Designing a minibinder against ribosomal protein uL5

The target is uL5, a protein of the large ribosomal subunit, from Katanobacteria. The site spans several helices and the neighbouring loops and strands, mixing hydrophobic side chains with charged and polar groups.

Target sequence: MNKESIRNNYINNVVPKWMTEGKVSNIMAMPAITKIIVNTGIGDIKENKDMIEQLVEQMGKITGQKPVVTKARQSIAAFNVREGMPVGVRVTLRGERMYHFLEKLFSYTLPRTRDFQGISPNGFDGHGNYSFGLTEQLPFLEIDPNNVRRSFGLQVTIVTSTNDDTIARELLTELGAPFSTSKEEGEKE

Starting binder, 67 residues: SKEERIQYQILLIAVDEPDDEEKAREMLEKLVKEDKELTKKLIREFIELNPKFGKDFYERFLKELEN

Here is the predicted structure of the unmutated complex.
Amino acid sequence: MNKESIRNNYINNVVPKWMTEGKVSNIMAMPAITKIIVNTGIGDIKENKDMIEQLVEQMGKITGQKPVVTKARQSIAAFNVREGMPVGVRVTLRGERMYHFLEKLFSYTLPRTRDFQGISPNGFDGHGNYSFGLTEQLPFLEIDPNNVRRSFGLQVTIVTSTNDDTIARELLTELGAPFSTSKEEGEKE
Amino acid sequence: SKEERIQYQILLIAVDEPDDEEKAREMLEKLVKEDKELTKKLIREFIELNPKFGKDFYERFLKELEN
Repeated sequence: MNKESIRNNYINNVVPKWMTEGKVSNIMAMPAITKIIVNTGIGDIKENKDMIEQLVEQMGKITGQKPVVTKARQSIAAFNVREGMPVGVRVTLRGERMYHFLEKLFSYTLPRTRDFQGISPNGFDGHGNYSFGLTEQLPFLEIDPNNVRRSFGLQVTIVTSTNDDTIARELLTELGAPFSTSKEEGEKE
Repeated sequence: SKEERIQYQILLIAVDEPDDEEKAREMLEKLVKEDKELTKKLIREFIELNPKFGKDFYERFLKELEN
């Protein structure tokens, strides 16, 4: 079966479906994914310039966009962090890059994680945004496992235009998000 | 219809160019050139329907059109 892009699925299938079902009465009221934020922390390698460069390179490969190194705005003595030190690597994806990243994430990256059982439906923030984490970058096809010196975790945040978590979950489900449907009510697969 | 097409274009501008105000303005100005009063009406409706989305840009744009 041919896979339709997420943007085209949204436009050609989800929008008309929701209009027909009466979920929205106005096209402009359709919820949409507005951006994706991919974050990783660099706390344990903050003084290792070579490892930071590798992290930035790998984030760039994963997302298709040059990352930004985020820096401390104030010194935080408890974590041995000084103003101006790198503390994280962040990419904000919009438009075509956002949709391509989601397609890879839902169809290839997430199913490749060890013992994948779906992403938790409890990752919504009460404002229509969804976050989940990956413990390592290896499930991404762009990463050559023979060249990985250190695994790093990622946090992925999907920002939507709605403030309603239920609507946001329905939207993501229509777009192919592999939410866990399993409730452990006595039987296993 | 023209109204539905402009509604659709406003949605796309918000989705595809959420942080690029210069590009969003260019796209909105094309809609204004096509039908100024309908576009103004629909932008007002968009702001009402999408309170989470940053409204400051769209309100500034509307104000510029009125004067």

The binder begins with its first and third helices against target Ile27 and Met28, and its first helix reaching to target Arg7 and Arg94. All structures and binding outcomes here are computed predictions, with no experiment behind them.

1. Swap in Gln7→Arg + Leu49→Ala and the design ends up a far weaker predicted binder. Binder Gln7 lies against target Ile27 and Met28, and binder Leu49 covers target Asn26, Met28 and Ala29. The mutant cannot be placed reliably, and either the added charge or the lost bulk could be responsible.

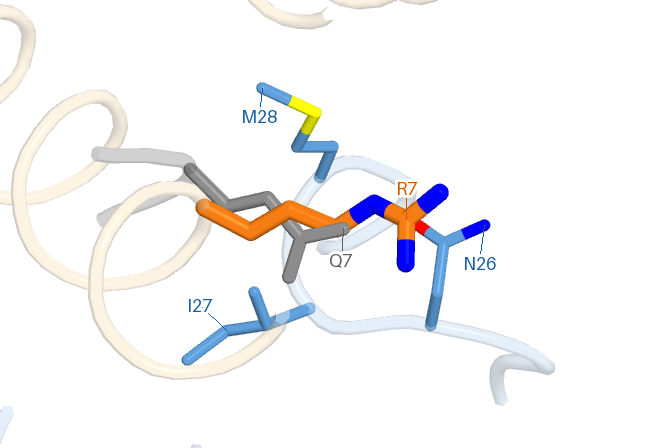
Binder Gln7→Arg near target Asn26, Ile27 and Met28, with the old side chain gray, the new one orange and target residues blue. These views use one predicted model apiece and draw its polar contacts as dashes; the text follows the consensus of the predictions, so the two can differ.

2. The predicted verdict on Tyr8→Lys + Pro18→Ser is much worse binding. Binder Tyr8 rests on target Ile11 and Ile27, and binder Pro18 on target Arg94. No dependable pose emerges for the mutant. Lysine seems a poor partner for isoleucines, but the edits cannot be separated.

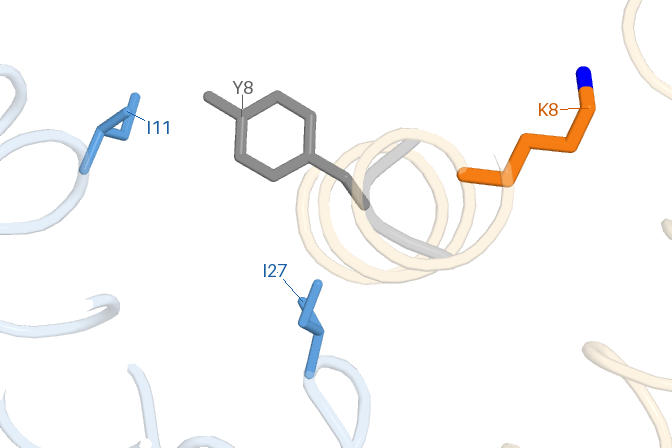
Binder Tyr8→Lys, overlaid on the earlier pose, with target Ile11 and Ile27.

3. As far as modelled binding goes, Leu49→Met is neutral. Methionine covers target Asn26, Met28 and Ala29 as leucine does, so a similarly sized hydrophobic side chain apparently serves. Leucine stays.

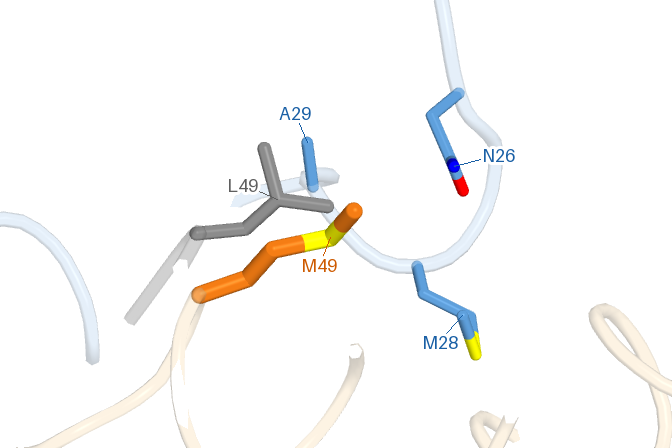
Binder Leu49→Met with target Asn26, Met28 and Ala29.

4. Predicted binding with Glu45→Asp holds. The glutamate only grazes target Asn26 and Met28, and the shorter aspartate grazes Met28 alone. There is probably little to lose at this edge of the interface, and the edit is not kept.

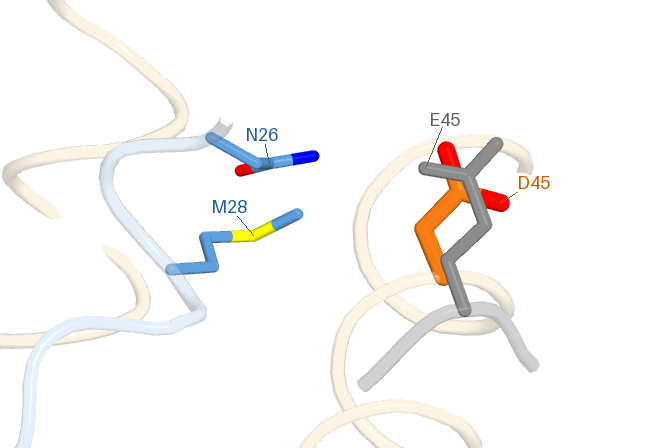
Binder Glu45→Asp with target Asn26 and Met28.

5. Swap in Phe46→Glu and the binder is predicted to be far weaker. The phenylalanine packs against target Met28, whereas the mutant has no convincing placement. The likely cost is putting a carboxylate, which needs water or polar partners, against a nonpolar side chain.

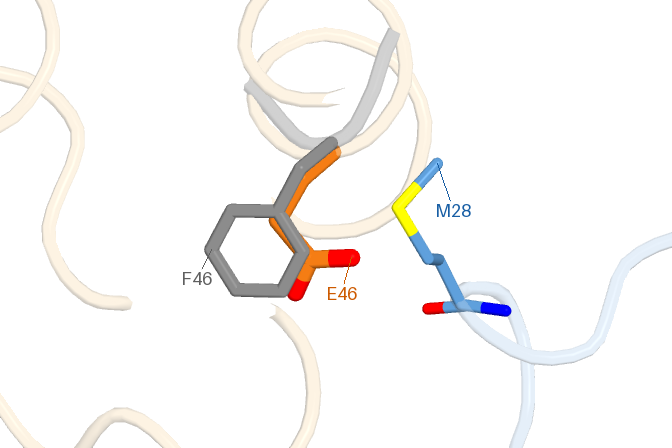
Binder Phe46→Glu, overlaid on the earlier pose, with target Met28.

6. The computed verdict on Leu42→Met is steady binding. From the third helix, either side chain reaches target Met28, as one might expect of a conservative exchange. The starting binder remains the best design so far.

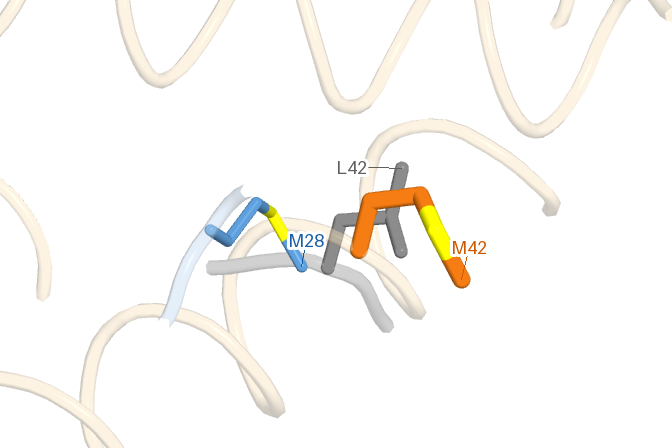
Binder Leu42→Met with target Met28.

7. For predicted binding, Leu42→Ala is neutral. Even alanine keeps the contact with target Met28, which suggests that bulk matters little at this position. Leucine is retained.

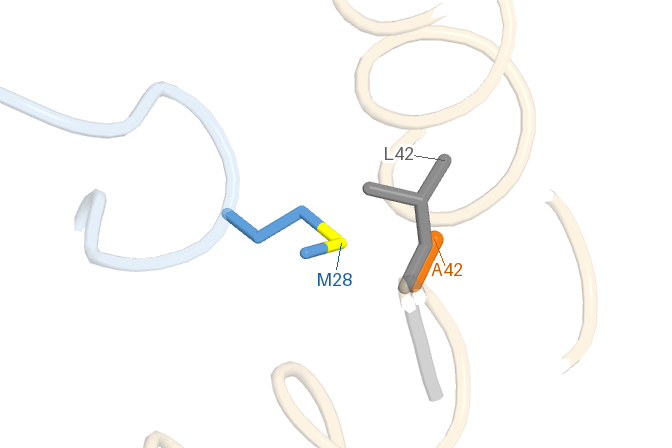
Binder Leu42→Ala with target Met28.

8. Modelled binding with Val15→Leu improves. On the first helix, valine merely brushes target Ala32, Ile33, Thr34 and Tyr99, while leucine settles against target Tyr10 and Ile11. Its longer reach plausibly turns a loose fit into hydrophobic packing. Binder Asp19 also trades its salt bridge with target Arg94 for contact with target Gly95 and a hydrogen bond to the backbone of target Glu96, despite the nearby like charge. This becomes the best design so far.

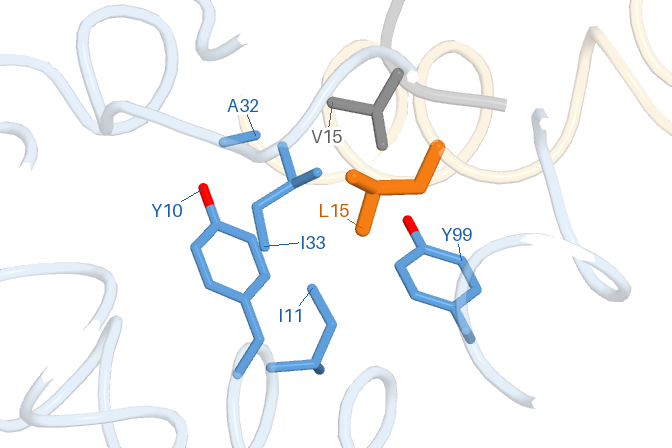
Binder Val15→Leu with target Tyr10, Ile11, Ala32, Ile33 and Tyr99.

9. Swap in Phe53→His and the mutant is expected to bind much like the best design so far. In the loop after the third helix, phenylalanine lies against target Ala32, Thr34 and Ser161, but histidine only skims Thr34. Binder Leu11 gains contact with target Val15 and Ile27, perhaps compensating. The edit is dropped.

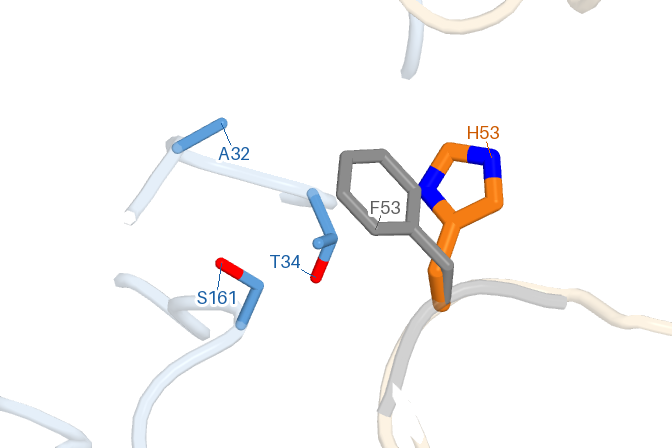
Binder Phe53→His with target Ala32, Thr34 and Ser161.

10. The predicted verdict on Pro18→Asp is worse binding. Aspartate keeps proline's contact with target Arg94 and adds a salt bridge to it, so the contacts do not explain the loss. Proline may help shape this end of the first helix, and it stays.

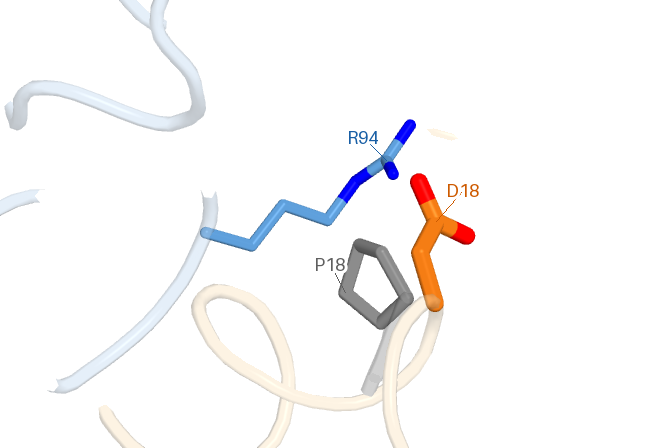
Binder Pro18→Asp with target Arg94, the old binder overlaid on the new pose.

11. As far as computed binding goes, Gln7→His + Asp19→Leu is severely detrimental. Beforehand, binder Gln7 touches target Met28, and binder Asp19 sits against target Gly95 and Glu96, bonding to the latter's backbone. The mutant has no reliable pose. Leucine's side chain cannot make that hydrogen bond, though the histidine may also contribute.

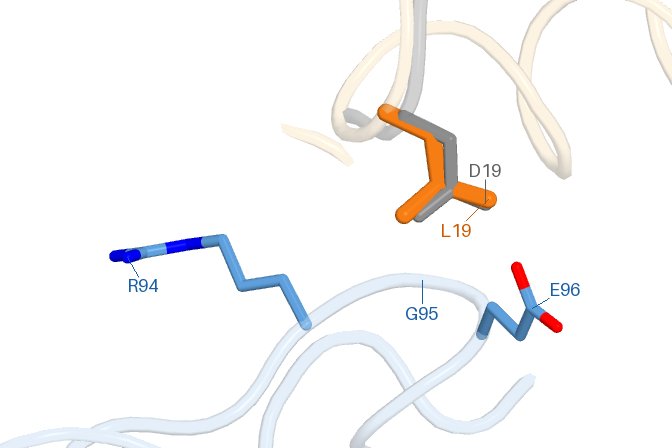
Binder Asp19→Leu, overlaid on the earlier pose, with target Arg94, Gly95 and Glu96.

12. Predicted binding with Phe53→Asn improves. Asparagine gives up the ring's packing on target Ala32, Thr34 and Ser161, only grazing the last two, while binder Leu11 gains target Val15 and Ile27. Histidine brings the same Leu11 contacts without benefit, so they do not account for the gain. This mutant is now the best design so far.

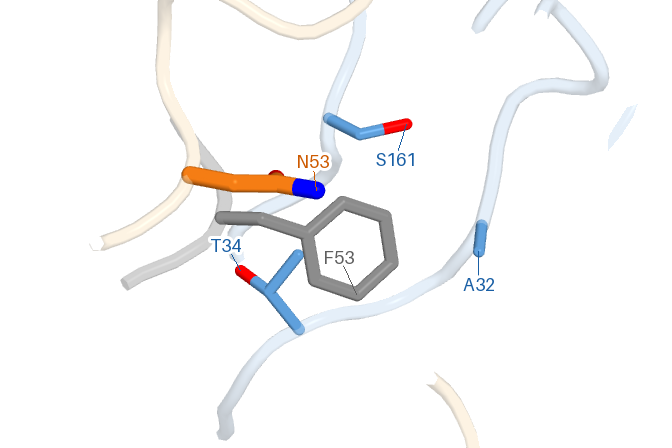
Binder Phe53→Asn with target Ala32, Thr34 and Ser161.

13. Swap in Asp16→Asn + Leu42→Ala and modelled binding ends up far weaker. The salt bridge from binder Asp16 to target Arg7 becomes a hydrogen bond, while the alanine still meets target Met28. Among other shifts, binder Asp19 returns to target Arg94 and binder Leu11 loses target Val15. Since Leu42→Ala is neutral in the starting binder, the lost charge is the likelier cause, although it is not tested alone. Neither edit is kept.

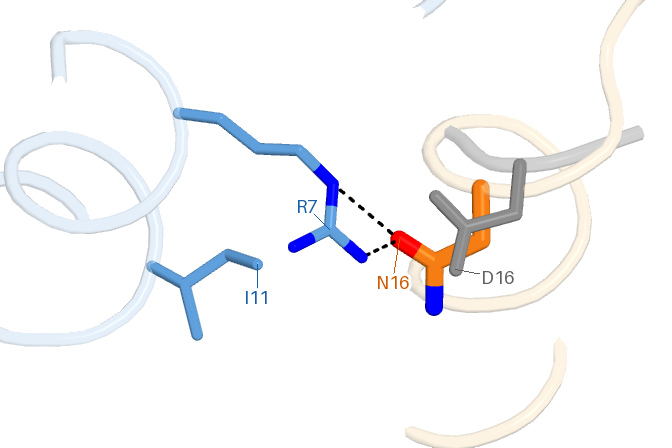
Binder Asp16→Asn with target Arg7 and Ile11.

14. The computed verdict on Asp19→Leu alone is worse binding. Leucine lies against target Arg94 and Gly95 but forfeits the hydrogen bond to the backbone of target Glu96. New contacts elsewhere, including binder Leu11 with target Met30, do not make up the difference. That bond seems worth the nearby like charge, and aspartate stays.

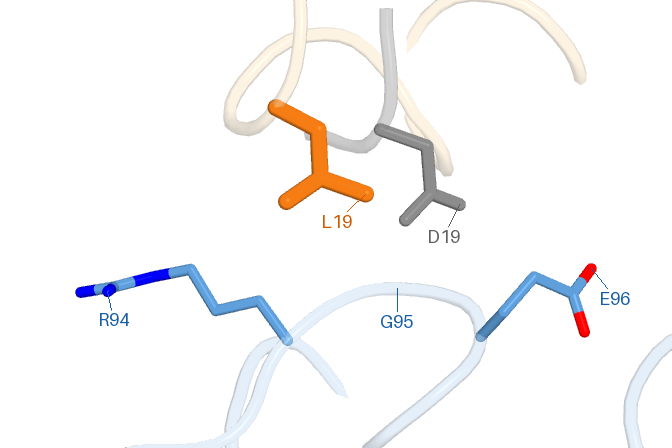
Binder Asp19→Leu with target Arg94, Gly95 and Glu96.

15. For predicted binding, Phe46→Met + Asn53→Leu is beneficial. Methionine preserves the nonpolar contact with target Met28, and leucine packs against target Ala32, where asparagine only brushes target Thr34 and Ser161. Binder Tyr8 gains a hydrogen bond to the backbone of target Ile11, and binder Asn50 gains bonds to target Ser161 and the Met30 backbone. Binder Lys52 loses those to target His127 and Asn129. Neither edit can be credited alone, and both enter the best design so far.

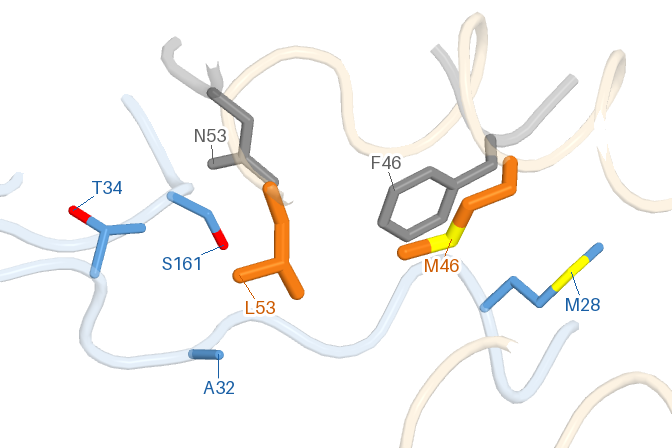
Binder Phe46→Met + Asn53→Leu with target Met28, Ala32, Thr34 and Ser161.

16. Modelled binding with Leu12→Glu holds. Glutamate keeps leucine's contact with target Ile11 and adds a salt bridge to target Arg7. Other contacts rearrange, and losses such as binder Tyr8's hydrogen bond to target Ile11 may cancel the gain. The edit is not kept.

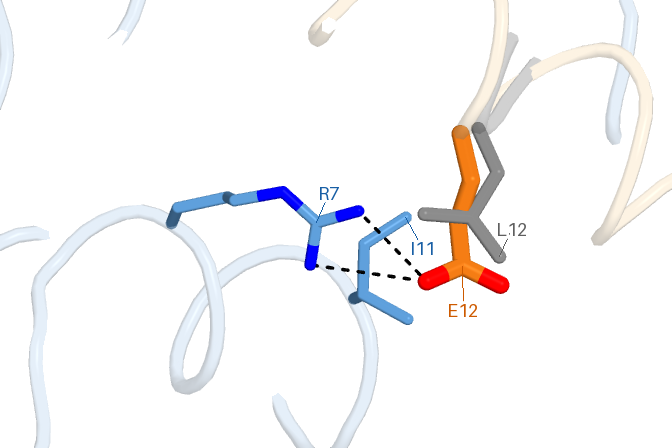
Binder Leu12→Glu with target Arg7 and Ile11.

The best design overall is mutant 15, which differs from the start by Val15→Leu + Phe46→Met + Phe53→Leu. It is predicted to bind far better than the starting binder, with a confidently modelled interface.

Final sequence: SKEERIQYQILLIALDEPDDEEKAREMLEKLVKEDKELTKKLIREMIELNPKLGKDFYERFLKELEN

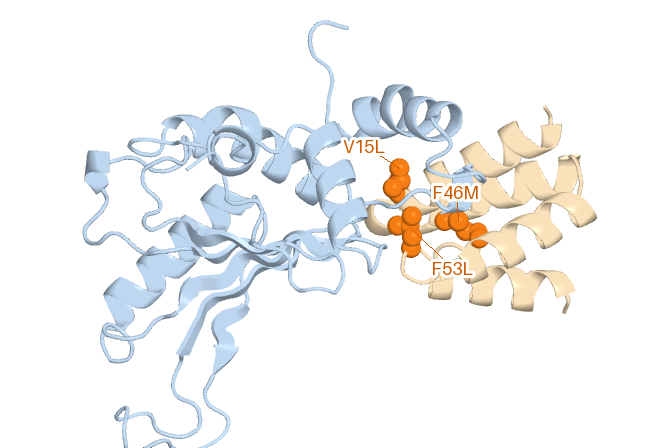
The final complex, with the target pale blue, the binder pale orange and side chains that differ from the start as orange spheres.

The predictions favor a largely nonpolar cradle around target Ile27 and Met28, formed by binder Gln7, Tyr8, Ile10, Leu11, Leu42, Met46 and Leu49. Position 46 accommodates phenylalanine or methionine, position 49 leucine or methionine, and position 42 even alanine in the starting binder. Along the first helix, they favor leucine at 15 to reach target Tyr10 and Ile11, aspartate at 19 for the backbone of target Glu96, and probably a negative charge at 16 facing target Arg7. In the loop, binder Asn50 and Lys52 supply hydrogen bonds, while position 53 follows no simple rule: asparagine does well, as does leucine alongside Met46.

The predictions argue against glutamate at binder position 46, aspartate at 18 and leucine at 19. Replacing binder Gln7 or Tyr8 also looks risky, though that evidence comes only from paired edits. An extra salt bridge is not enough reason for an edit, since neither of those introduced at binder positions 12 and 18 improves predicted binding.